# Changing a nanobody against a Streptomyces acetyltransferase

The target was a GNAT family N-acetyltransferase from Streptomyces.

Target sequence: MEIRKGSAADIPAIVGLFDGAMEWLVSQGRTGQWGERPWSQRPRAVAMVEEYVAKGVPWIAETDGIPVGTLTLSEGPGSYVEPAGEPERYVHLLAARHGSGAGAALLAHAVQETRRAGIPLLRVDCYAGDDGKLVAFYEANGFVRTEAFIGPDGVWPGQVLARRV

Starting nanobody, numbered sequentially along the chain: QVQLQESGGGLVQPGGSLRLSCAASGFTFSDYTMSWVRQAPGEGREWVSVINWDGEKIYYVDSVKGRFTIARDNVKNTLYLLMDSLKSDDTAVYYCAKVSRPSKSGGPLYWGQGTQVTVSS

Predicted starting complex, target first:
Amino acid sequence: MEIRKGSAADIPAIVGLFDGAMEWLVSQGRTGQWGERPWSQRPRAVAMVEEYVAKGVPWIAETDGIPVGTLTLSEGPGSYVEPAGEPERYVHLLAARHGSGAGAALLAHAVQETRRAGIPLLRVDCYAGDDGKLVAFYEANGFVRTEAFIGPDGVWPGQVLARRV
Amino acid sequence: QVQLQESGGGLVQPGGSLRLSCAASGFTFSDYTMSWVRQAPGEGREWVSVINWDGEKIYYVDSVKGRFTIARDNVKNTLYLLMDSLKSDDTAVYYCAKVSRPSKSGGPLYWGQGTQVTVSS
């Protein structure tokens, strides 16, 4: 598996990875995280991806030249979370094919990029609903829970996690 | 200034019930999403339940769904958590929390002082 720096040209592949991750979640009866409509069919979701890719640095994990995961690394959180009050890097748009191992590999890469920048703090946030497995995934990757927040639609349970690097 | 005062915690046997209350003041309670969050000893804070400003959208984490009920009284400015079928895993400090921004906006949380719930056989 190879991780490369992406660009706006990768946006169709990024949206496709979210469509695939949603399809898997829906097959498991889980619709609270990202809904059940494919992001490729939602102009606001595509526009959100475009905005994060423009403001940050997208990274693409590939196996045999095929995208299997992505994240976008930026300098701060979205509108639902307060900035840390110190220099930081922030993970957005993490998606991976189920069973690929790309999620953990991309997080390790984000840690290395944060260290290379001389920044001591890497943060992420996620949906904290259902069985809590997404929070547990970040905890297994060296992140610790910090603040909770409410995201879209006023009821989306969000969790910020942080890792000193 | 915002004040959130939780009460109603205590010691209870497994299978028992408790009702938590959160008295709110210092803001227009009916404009804000409210929530319950808990923290077990040595662990991070964990979501329990969320209720939007008018009570029409409600969320529960899977571990409490069907056993806990969140409710709000916008006349008395009080948030409630009715806890039934309590288990030892429910032992934690329970915090009332207010979203910092009015309804649809979301955002960071303001926390109360917490109330201890201990489920012990």
């Amino acid at each position: 598996m190879e991780i490369r720096k992406g660009s706006a040209a990768d946006i169709p592949a990024i949206v496709g990875l979210f469509d695939g991750a949603m399809e898997w979640l829906v097959s498991q009866g889980r619709t609270g995280q990202w809904g059940e409509r494919p992001w490729s069919q939602r102009p606001r979701a595509v526009a959100m991806v475009e905005e994060y890719v423009a403001k940050g640095v997208p990274w693409i994990a590939e196996t045999d030249g095929i995208p299997v995961g992505t994240l976008t690394l930026s300098e701060g959180p979205g509108s639902y979370v307060e900035p840390a009050g110190e220099p930081e890097r922030y993970v957005h748009l993490l998606a991976a094919r189920h069973g690929s191992g790309a999620g953990a590999a991309l997080l390790a890469h984000a840690v290395q990029e944060t260290r290379r920048a001389g920044i001591p703090l890497l943060r992420v946030d996620c949906y904290a609903g259902d069985d809590g497995k997404l929070v547990a995934f970040y905890e297994a990757n060296g992140f610790v829970r910090t603040e909770a927040f409410i995201g879209p639609d006023g009821v989306w349970p969000g969790q910020v996690l942080a890792r000193r690097v | 200034q915002v004040q959130l005062q939780e009460s109603g915690g205590g010691l209870v046997q497994p299978g028992g019930s408790l009702r938590l209350s959160c008295a709110a003041s210092g803001f227009t309670f009916s404009d804000y999403t409210m929530s319950w969050v808990r923290q077990a000893p040595g662990e991070g804070r964990e979501w329990v339940s969320v209720i939007n400003w008018d009570g029409e959208k409600i969320y529960y984490v899977d571990s409490v769904k069907g056993r806990f009920t969140i409710a709000r009284d916008n006349v008395k400015n009080t948030l409630y958590l009715l806890m039934d079928s309590l288990k030892s895993d429910d032992t934690a400090v329970y915090y009332c929390a207010k979203v910092s921004r009015p309804s649809k906006s979301g955002g960071p949380l303001y926390w109360g002082q917490g109330t201890q719930v201990t489920v012990s056989s």

All structures and outcomes here were predicted rather than measured, and real binding may differ.

## 1. Tyr59 and Gly107

The nanobody first received asparagine in place of Tyr59 in CDR2 and tyrosine in place of Gly107 in CDR3. Tyr59 had rested against target Gly129 and Pro157 and hydrogen-bonded to the backbone of target Asp130, while Gly107 had shared a backbone hydrogen bond with target Ile150.

Predicted affinity fell sharply, and the starting nanobody remained the parent sequence. No reliable complex emerged. Losing an aromatic contact, crowding the backbone pairing, or both could have been responsible.

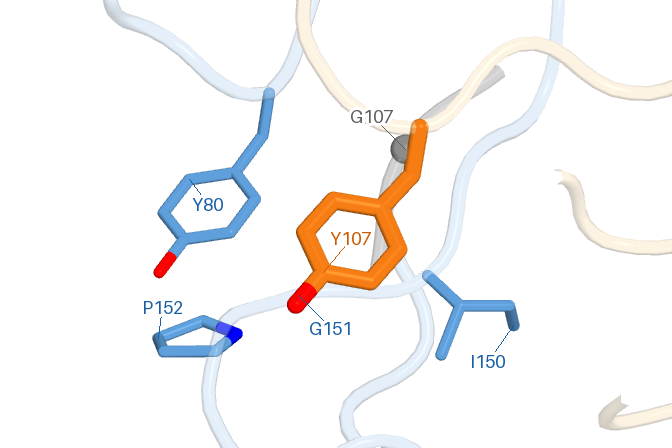
Tyrosine in place of Gly107 near target Tyr80, Ile150 and Gly151, with the old residue gray, the new orange and the target blue. Here and below, any dashes link polar atoms that lie close in one sampled model; the description keeps to bonds found in a majority of the models.

## 2. Lys57

This design had arginine in place of Lys57, a CDR2 residue lying against target Val155. The modelled interaction got weaker. Arginine kept that contact and hydrogen-bonded to the backbone of target Asp153, while binder Leu109 reached target Phe149. These gains did not explain the decline.

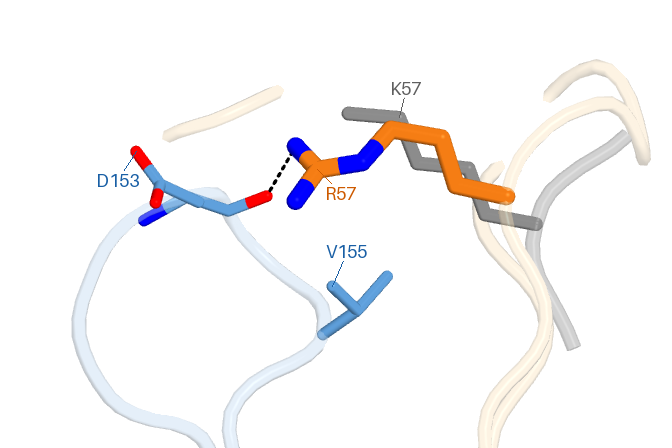
Arginine in place of Lys57, with target Asp153 and Val155.

## 3. Gly107

Phenylalanine went in place of Gly107, the backbone partner of target Ile150. The change was predicted to be very damaging, and the nanobody could not be placed with confidence. Glycine fits tight spaces and allows unusual backbone angles, so an aromatic ring probably obstructed the pairing, as tyrosine may have done in design 1.

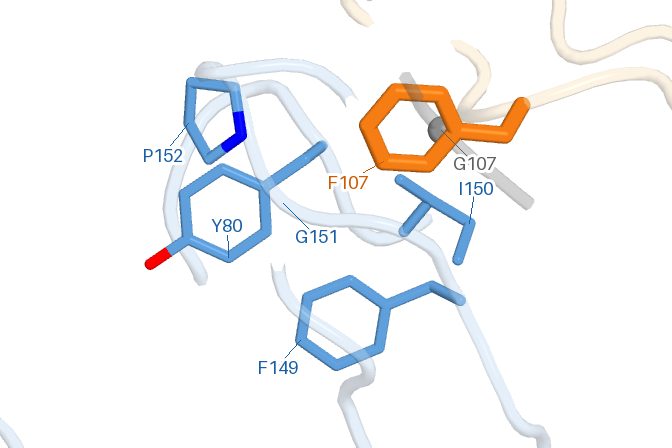
Phenylalanine in place of Gly107, near target Tyr80, Phe149 and Ile150.

## 4. Pro108

Alanine was put in place of Pro108, which had leaned on target Glu82 from CDR3. Predicted affinity decreased. Alanine only grazed target Tyr80, Ala148 and Phe149, and binder Trp111 lost its contact with target Ala148. The proline ring may have both supplied contact surface and shaped the loop.

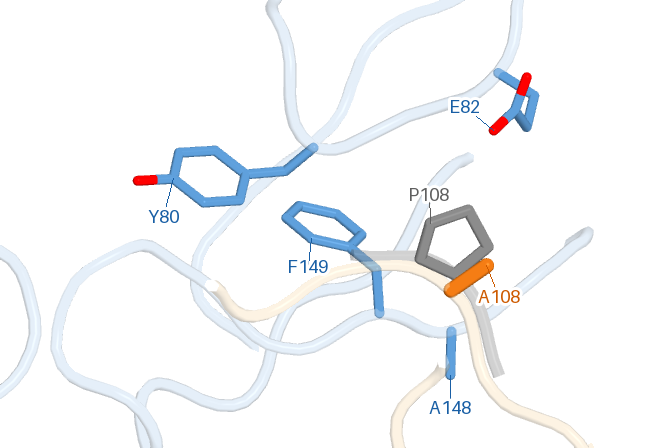
Alanine in place of Pro108, among target Tyr80, Glu82, Ala148 and Phe149.

## 5. Thr33 and Val50

Serine in place of Thr33 came with isoleucine in place of Val50. In CDR1, Thr33 had hydrogen-bonded to the backbone of target Gly154; in CDR2, Val50 had touched target Ile150 and Val155.

Predicted affinity rose, and this design became the parent sequence. Serine preserved the hydrogen bond, and isoleucine added target Pro157 to valine's contacts. Binder Leu109 reached target Ile150, although binder Asp62 lost its salt bridge to target Arg30 and its packing against target Asp131. Fuller coverage of the hydrophobic patch was a plausible cause, but neither change was tested alone.

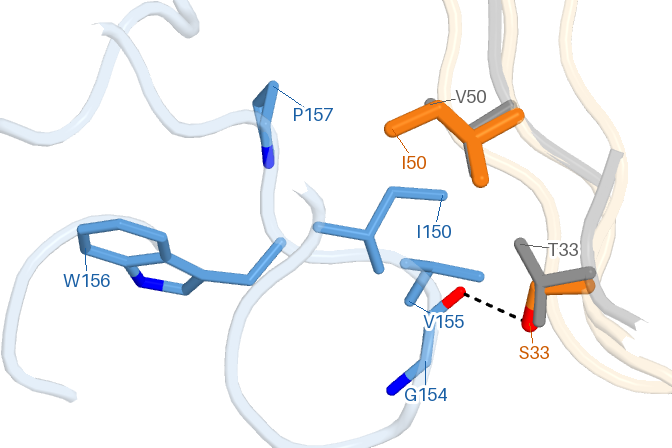
Serine in place of Thr33 and isoleucine in place of Val50, with target Ile150, Gly154, Val155 and Pro157.

## 6. Ile50 and Lys57

This design combined valine in place of Ile50 with proline in place of Lys57. Both old residues had touched target Val155, and Ile50 also met target Ile150 and Pro157. The pair was computed to be highly unfavorable, leaving no trustworthy complex. Proline may have distorted the CDR2 backbone, though its effect could not be separated from valine's.

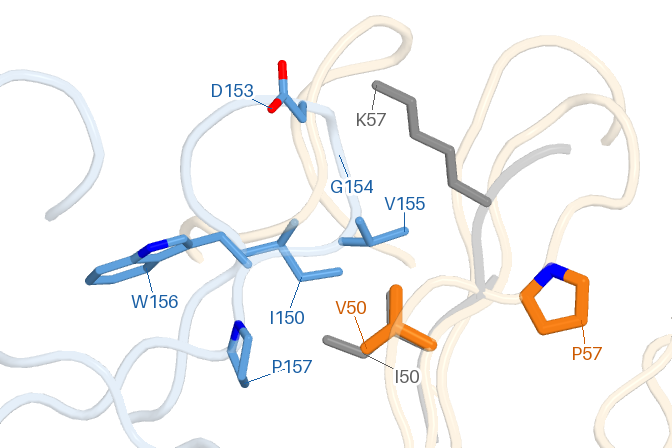
Valine in place of Ile50 and proline in place of Lys57, overlaid on the earlier pose near target Ile150, Val155 and Pro157.

## 7. Ser33

Next came arginine in place of Ser33, which had hydrogen-bonded to the backbone of target Gly154. The modelled interaction became much weaker.

Arginine kept that bond, added others to the backbone of target Gly151 and Pro152, and touched target Ile150. However, binder Trp47 lost its hydrogen bond to target Gly158, and binder Asp62 lay near the similarly charged target Asp131. Accommodating the long side chain probably disturbed the wider interface.

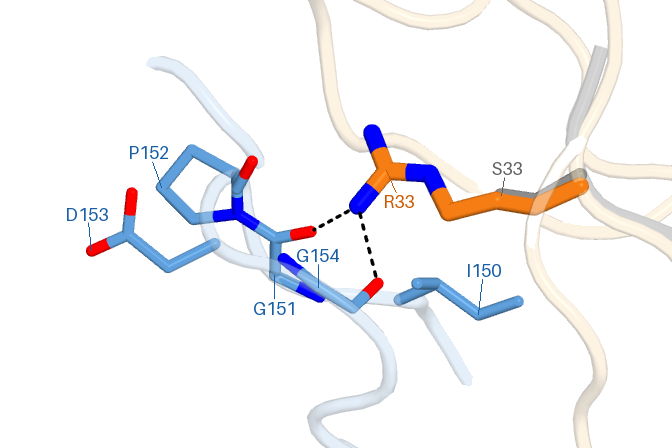
Arginine in place of Ser33, beside target residues Ile150 through Gly154.

## 8. Lys57 and Gly106

The changes were threonine in place of Lys57, which had contacted target Val155, and glutamate in place of Gly106, a CDR3 residue that had brushed target Tyr80, Ile150 and Gly151. Predicted affinity fell steeply. With no dependable arrangement of the two proteins, the loss could not be assigned to either change.

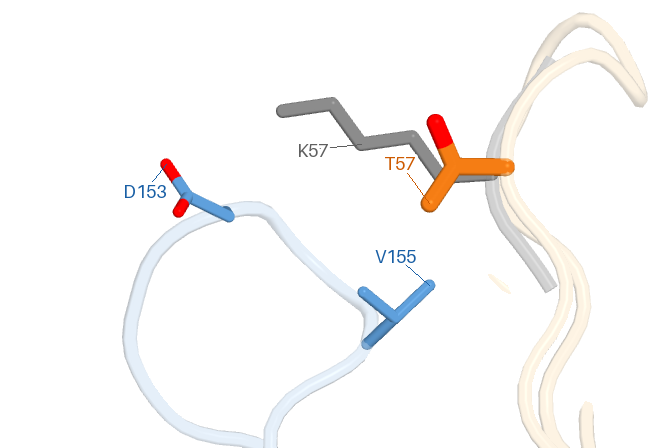
Threonine in place of Lys57, overlaid on the earlier pose beside target Asp153 and Val155.

## 9. Lys57

Tryptophan in place of Lys57 altered the side chain resting on target Val155. It was predicted to be severely damaging. Tryptophan still touched that valine, but binder Asp62 stopped packing against target Asp130 and sat near the negative charge of target Asp131. The bulky ring may have shifted how the nanobody sat.

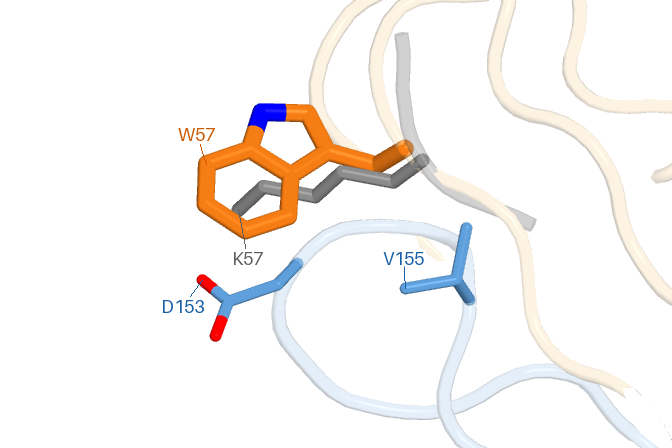
Tryptophan in place of Lys57, with target Asp153 and Val155.

## 10. Ile50 and Val99

Valine in place of Ile50 accompanied proline in place of Val99 in CDR3. Both old residues had met target Ile150, with Ile50 also covering target Val155 and Pro157. Together the changes were computed to be unfavorable.

Proline retained its contact, but valine reached only target Val155. Thinner hydrophobic packing or a stiffened CDR3 may have outweighed the salt bridges gained from binder Asp62 to target Arg30 and from binder Arg101 to target Glu82.

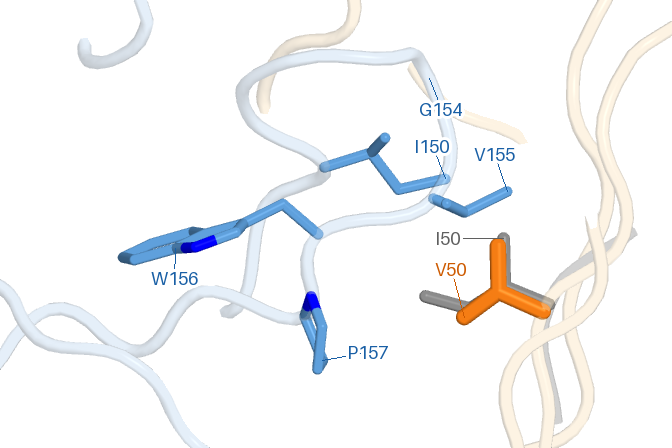
Valine in place of Ile50, near target Ile150, Val155 and Pro157.

## 11. Asn52

Glutamine went in place of Asn52, a CDR2 residue that had only skimmed target Gly154 and Val155. The modelled interaction got stronger, and the change joined the parent sequence. Glutamine hydrogen-bonded to the backbone of target Asp153 and settled against target Val155. Its extra methylene probably brought the amide within reach.

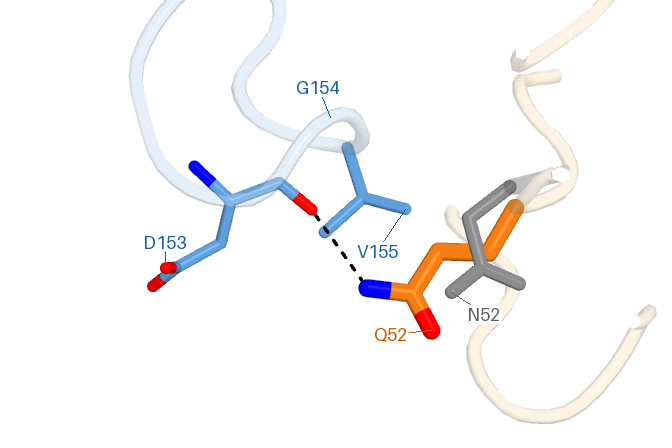
Glutamine in place of Asn52, beside target Asp153, Gly154 and Val155.

## 12. Lys57

Arginine in place of Lys57, still a neighbor of target Val155, was tried in the updated parent sequence. Predicted affinity decreased. Arginine kept the contact and formed a salt bridge with target Asp153, but binder Asp62 lost its packing against target Asp130 and its hydrogen bond to target Asp131. The new charge pair may not have repaid that disturbance.

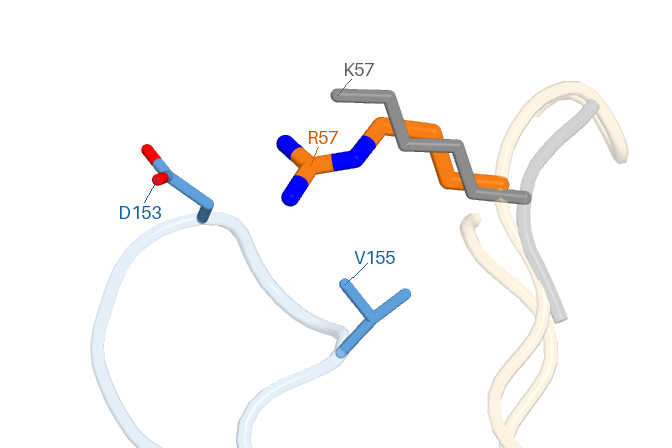
Arginine in place of Lys57, near target Asp153 and Val155.

## 13. Val99

This design carried isoleucine in place of Val99, which had sat against target Ile150. The modelled interaction weakened. Isoleucine touched the same residue, so the contacts offered no explanation.

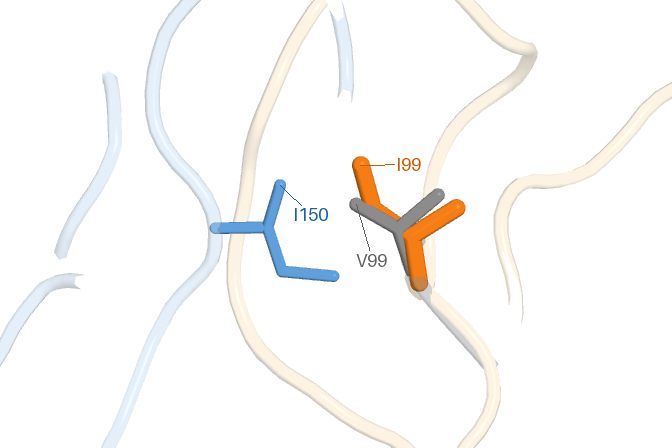
Isoleucine in place of Val99, beside target Ile150.

## 14. Lys57 and Ile58

Arginine in place of Lys57 was paired with threonine in place of Ile58. The lysine had touched target Val155, whereas its CDR2 neighbor had no consistent target contact. A large fall in predicted affinity followed, with no convincing complex. Since arginine alone had cost less, threonine probably added to the damage, perhaps by unsettling CDR2.

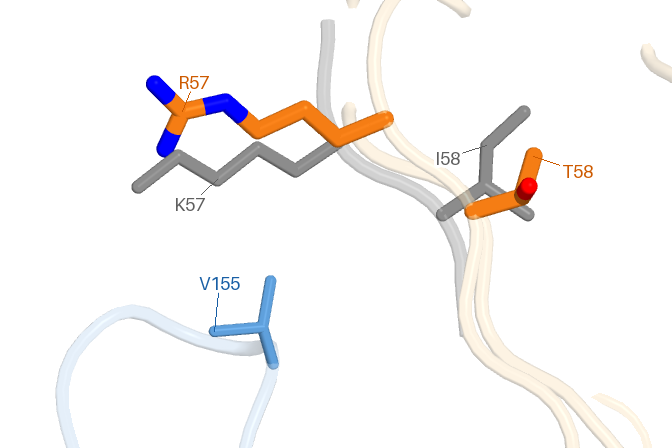
Arginine in place of Lys57 and threonine in place of Ile58, with target Val155.

## 15. Tyr59

Phenylalanine was put in place of Tyr59, which still lay against target Gly129 and Pro157 but no longer hydrogen-bonded to target Asp130. The change was predicted to be advantageous and entered the parent sequence.

The ring kept both contacts, and binder Asp62 regained a backbone-to-backbone hydrogen bond with target Asp130. Removing a hydroxyl that lacked a target partner may have let this region fit more closely.

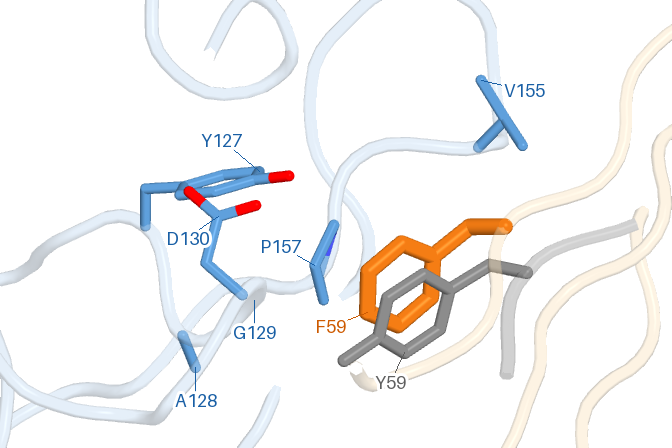
Phenylalanine in place of Tyr59, near target Gly129, Asp130 and Pro157.

## 16. Ile50

Leucine in place of Ile50 moved a branch in the side chain touching target Ile150, Val155 and Pro157. Predicted affinity decreased greatly, and the nanobody's placement became uncertain. Because these residues match in size, shape probably mattered: isoleucine and valine both branch next to the backbone, while leucine branches farther out.

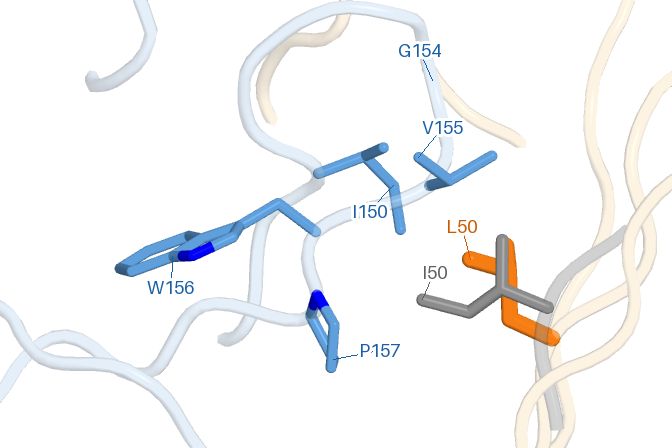
Leucine in place of Ile50, with target Ile150, Val155 and Pro157.

## 17. Pro108

Histidine went in place of Pro108, which had rested on target Glu82. This was computed to be strongly unfavorable. Histidine maintained the contact, but binder Trp53 parted from target Asp153, and binder Asp62 lost its backbone bond to target Asp130. As with alanine, losing proline's constraint may have affected contacts elsewhere.

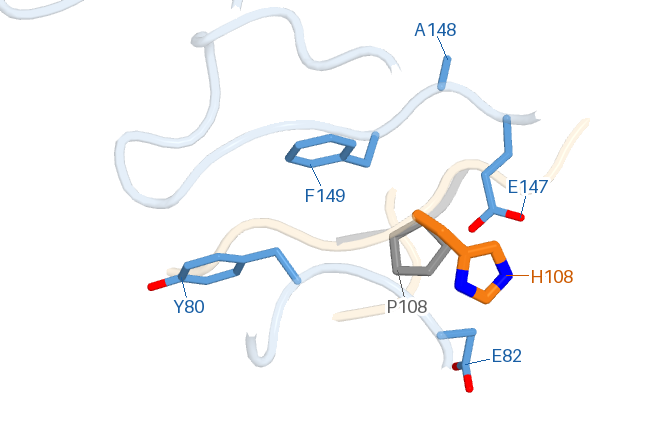
Histidine in place of Pro108, near target Tyr80, Glu82 and Phe149.

## What the predictions favored

The best design was number 15, with serine in place of Thr33, isoleucine in place of Val50, glutamine in place of Asn52 and phenylalanine in place of Tyr59. Its complex was confidently modelled, and its predicted affinity was far above that of the starting nanobody.

Final sequence: QVQLQESGGGLVQPGGSLRLSCAASGFTFSDYSMSWVRQAPGEGREWVSIIQWDGEKIFYVDSVKGRFTIARDNVKNTLYLLMDSLKSDDTAVYYCAKVSRPSKSGGPLYWGQGTQVTVSS

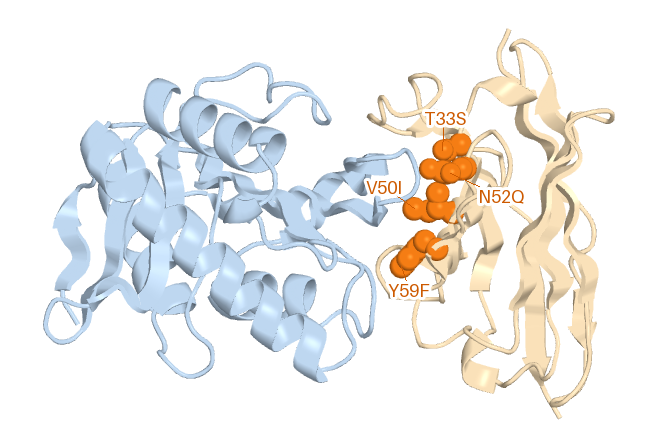
The final complex, with the target pale blue, the binder pale orange and the changed side chains as orange spheres.

The predictions favored closely fitted hydrophobic side chains over target Ala148, Ile150, Val155 and Pro157, supplied by binder Trp47, Ile50, Phe59, Val99 and Leu109. Around them, binder Ser33, Gln52, Asp62, Arg101 and Gly107 hydrogen-bonded to the target backbone. The preferred binder had a small polar residue at 33, isoleucine at 50, the longer amide at 52, lysine at 57, an aromatic ring without a hydroxyl at 59, and glycine and proline at 107 and 108.

The predictions argued against bulk at binder positions 33 and 107, against replacing Lys57 or Pro108, and even against conservative changes to leucine at 50 or isoleucine at 99. Added hydrogen bonds or salt bridges were not enough by themselves to raise predicted affinity.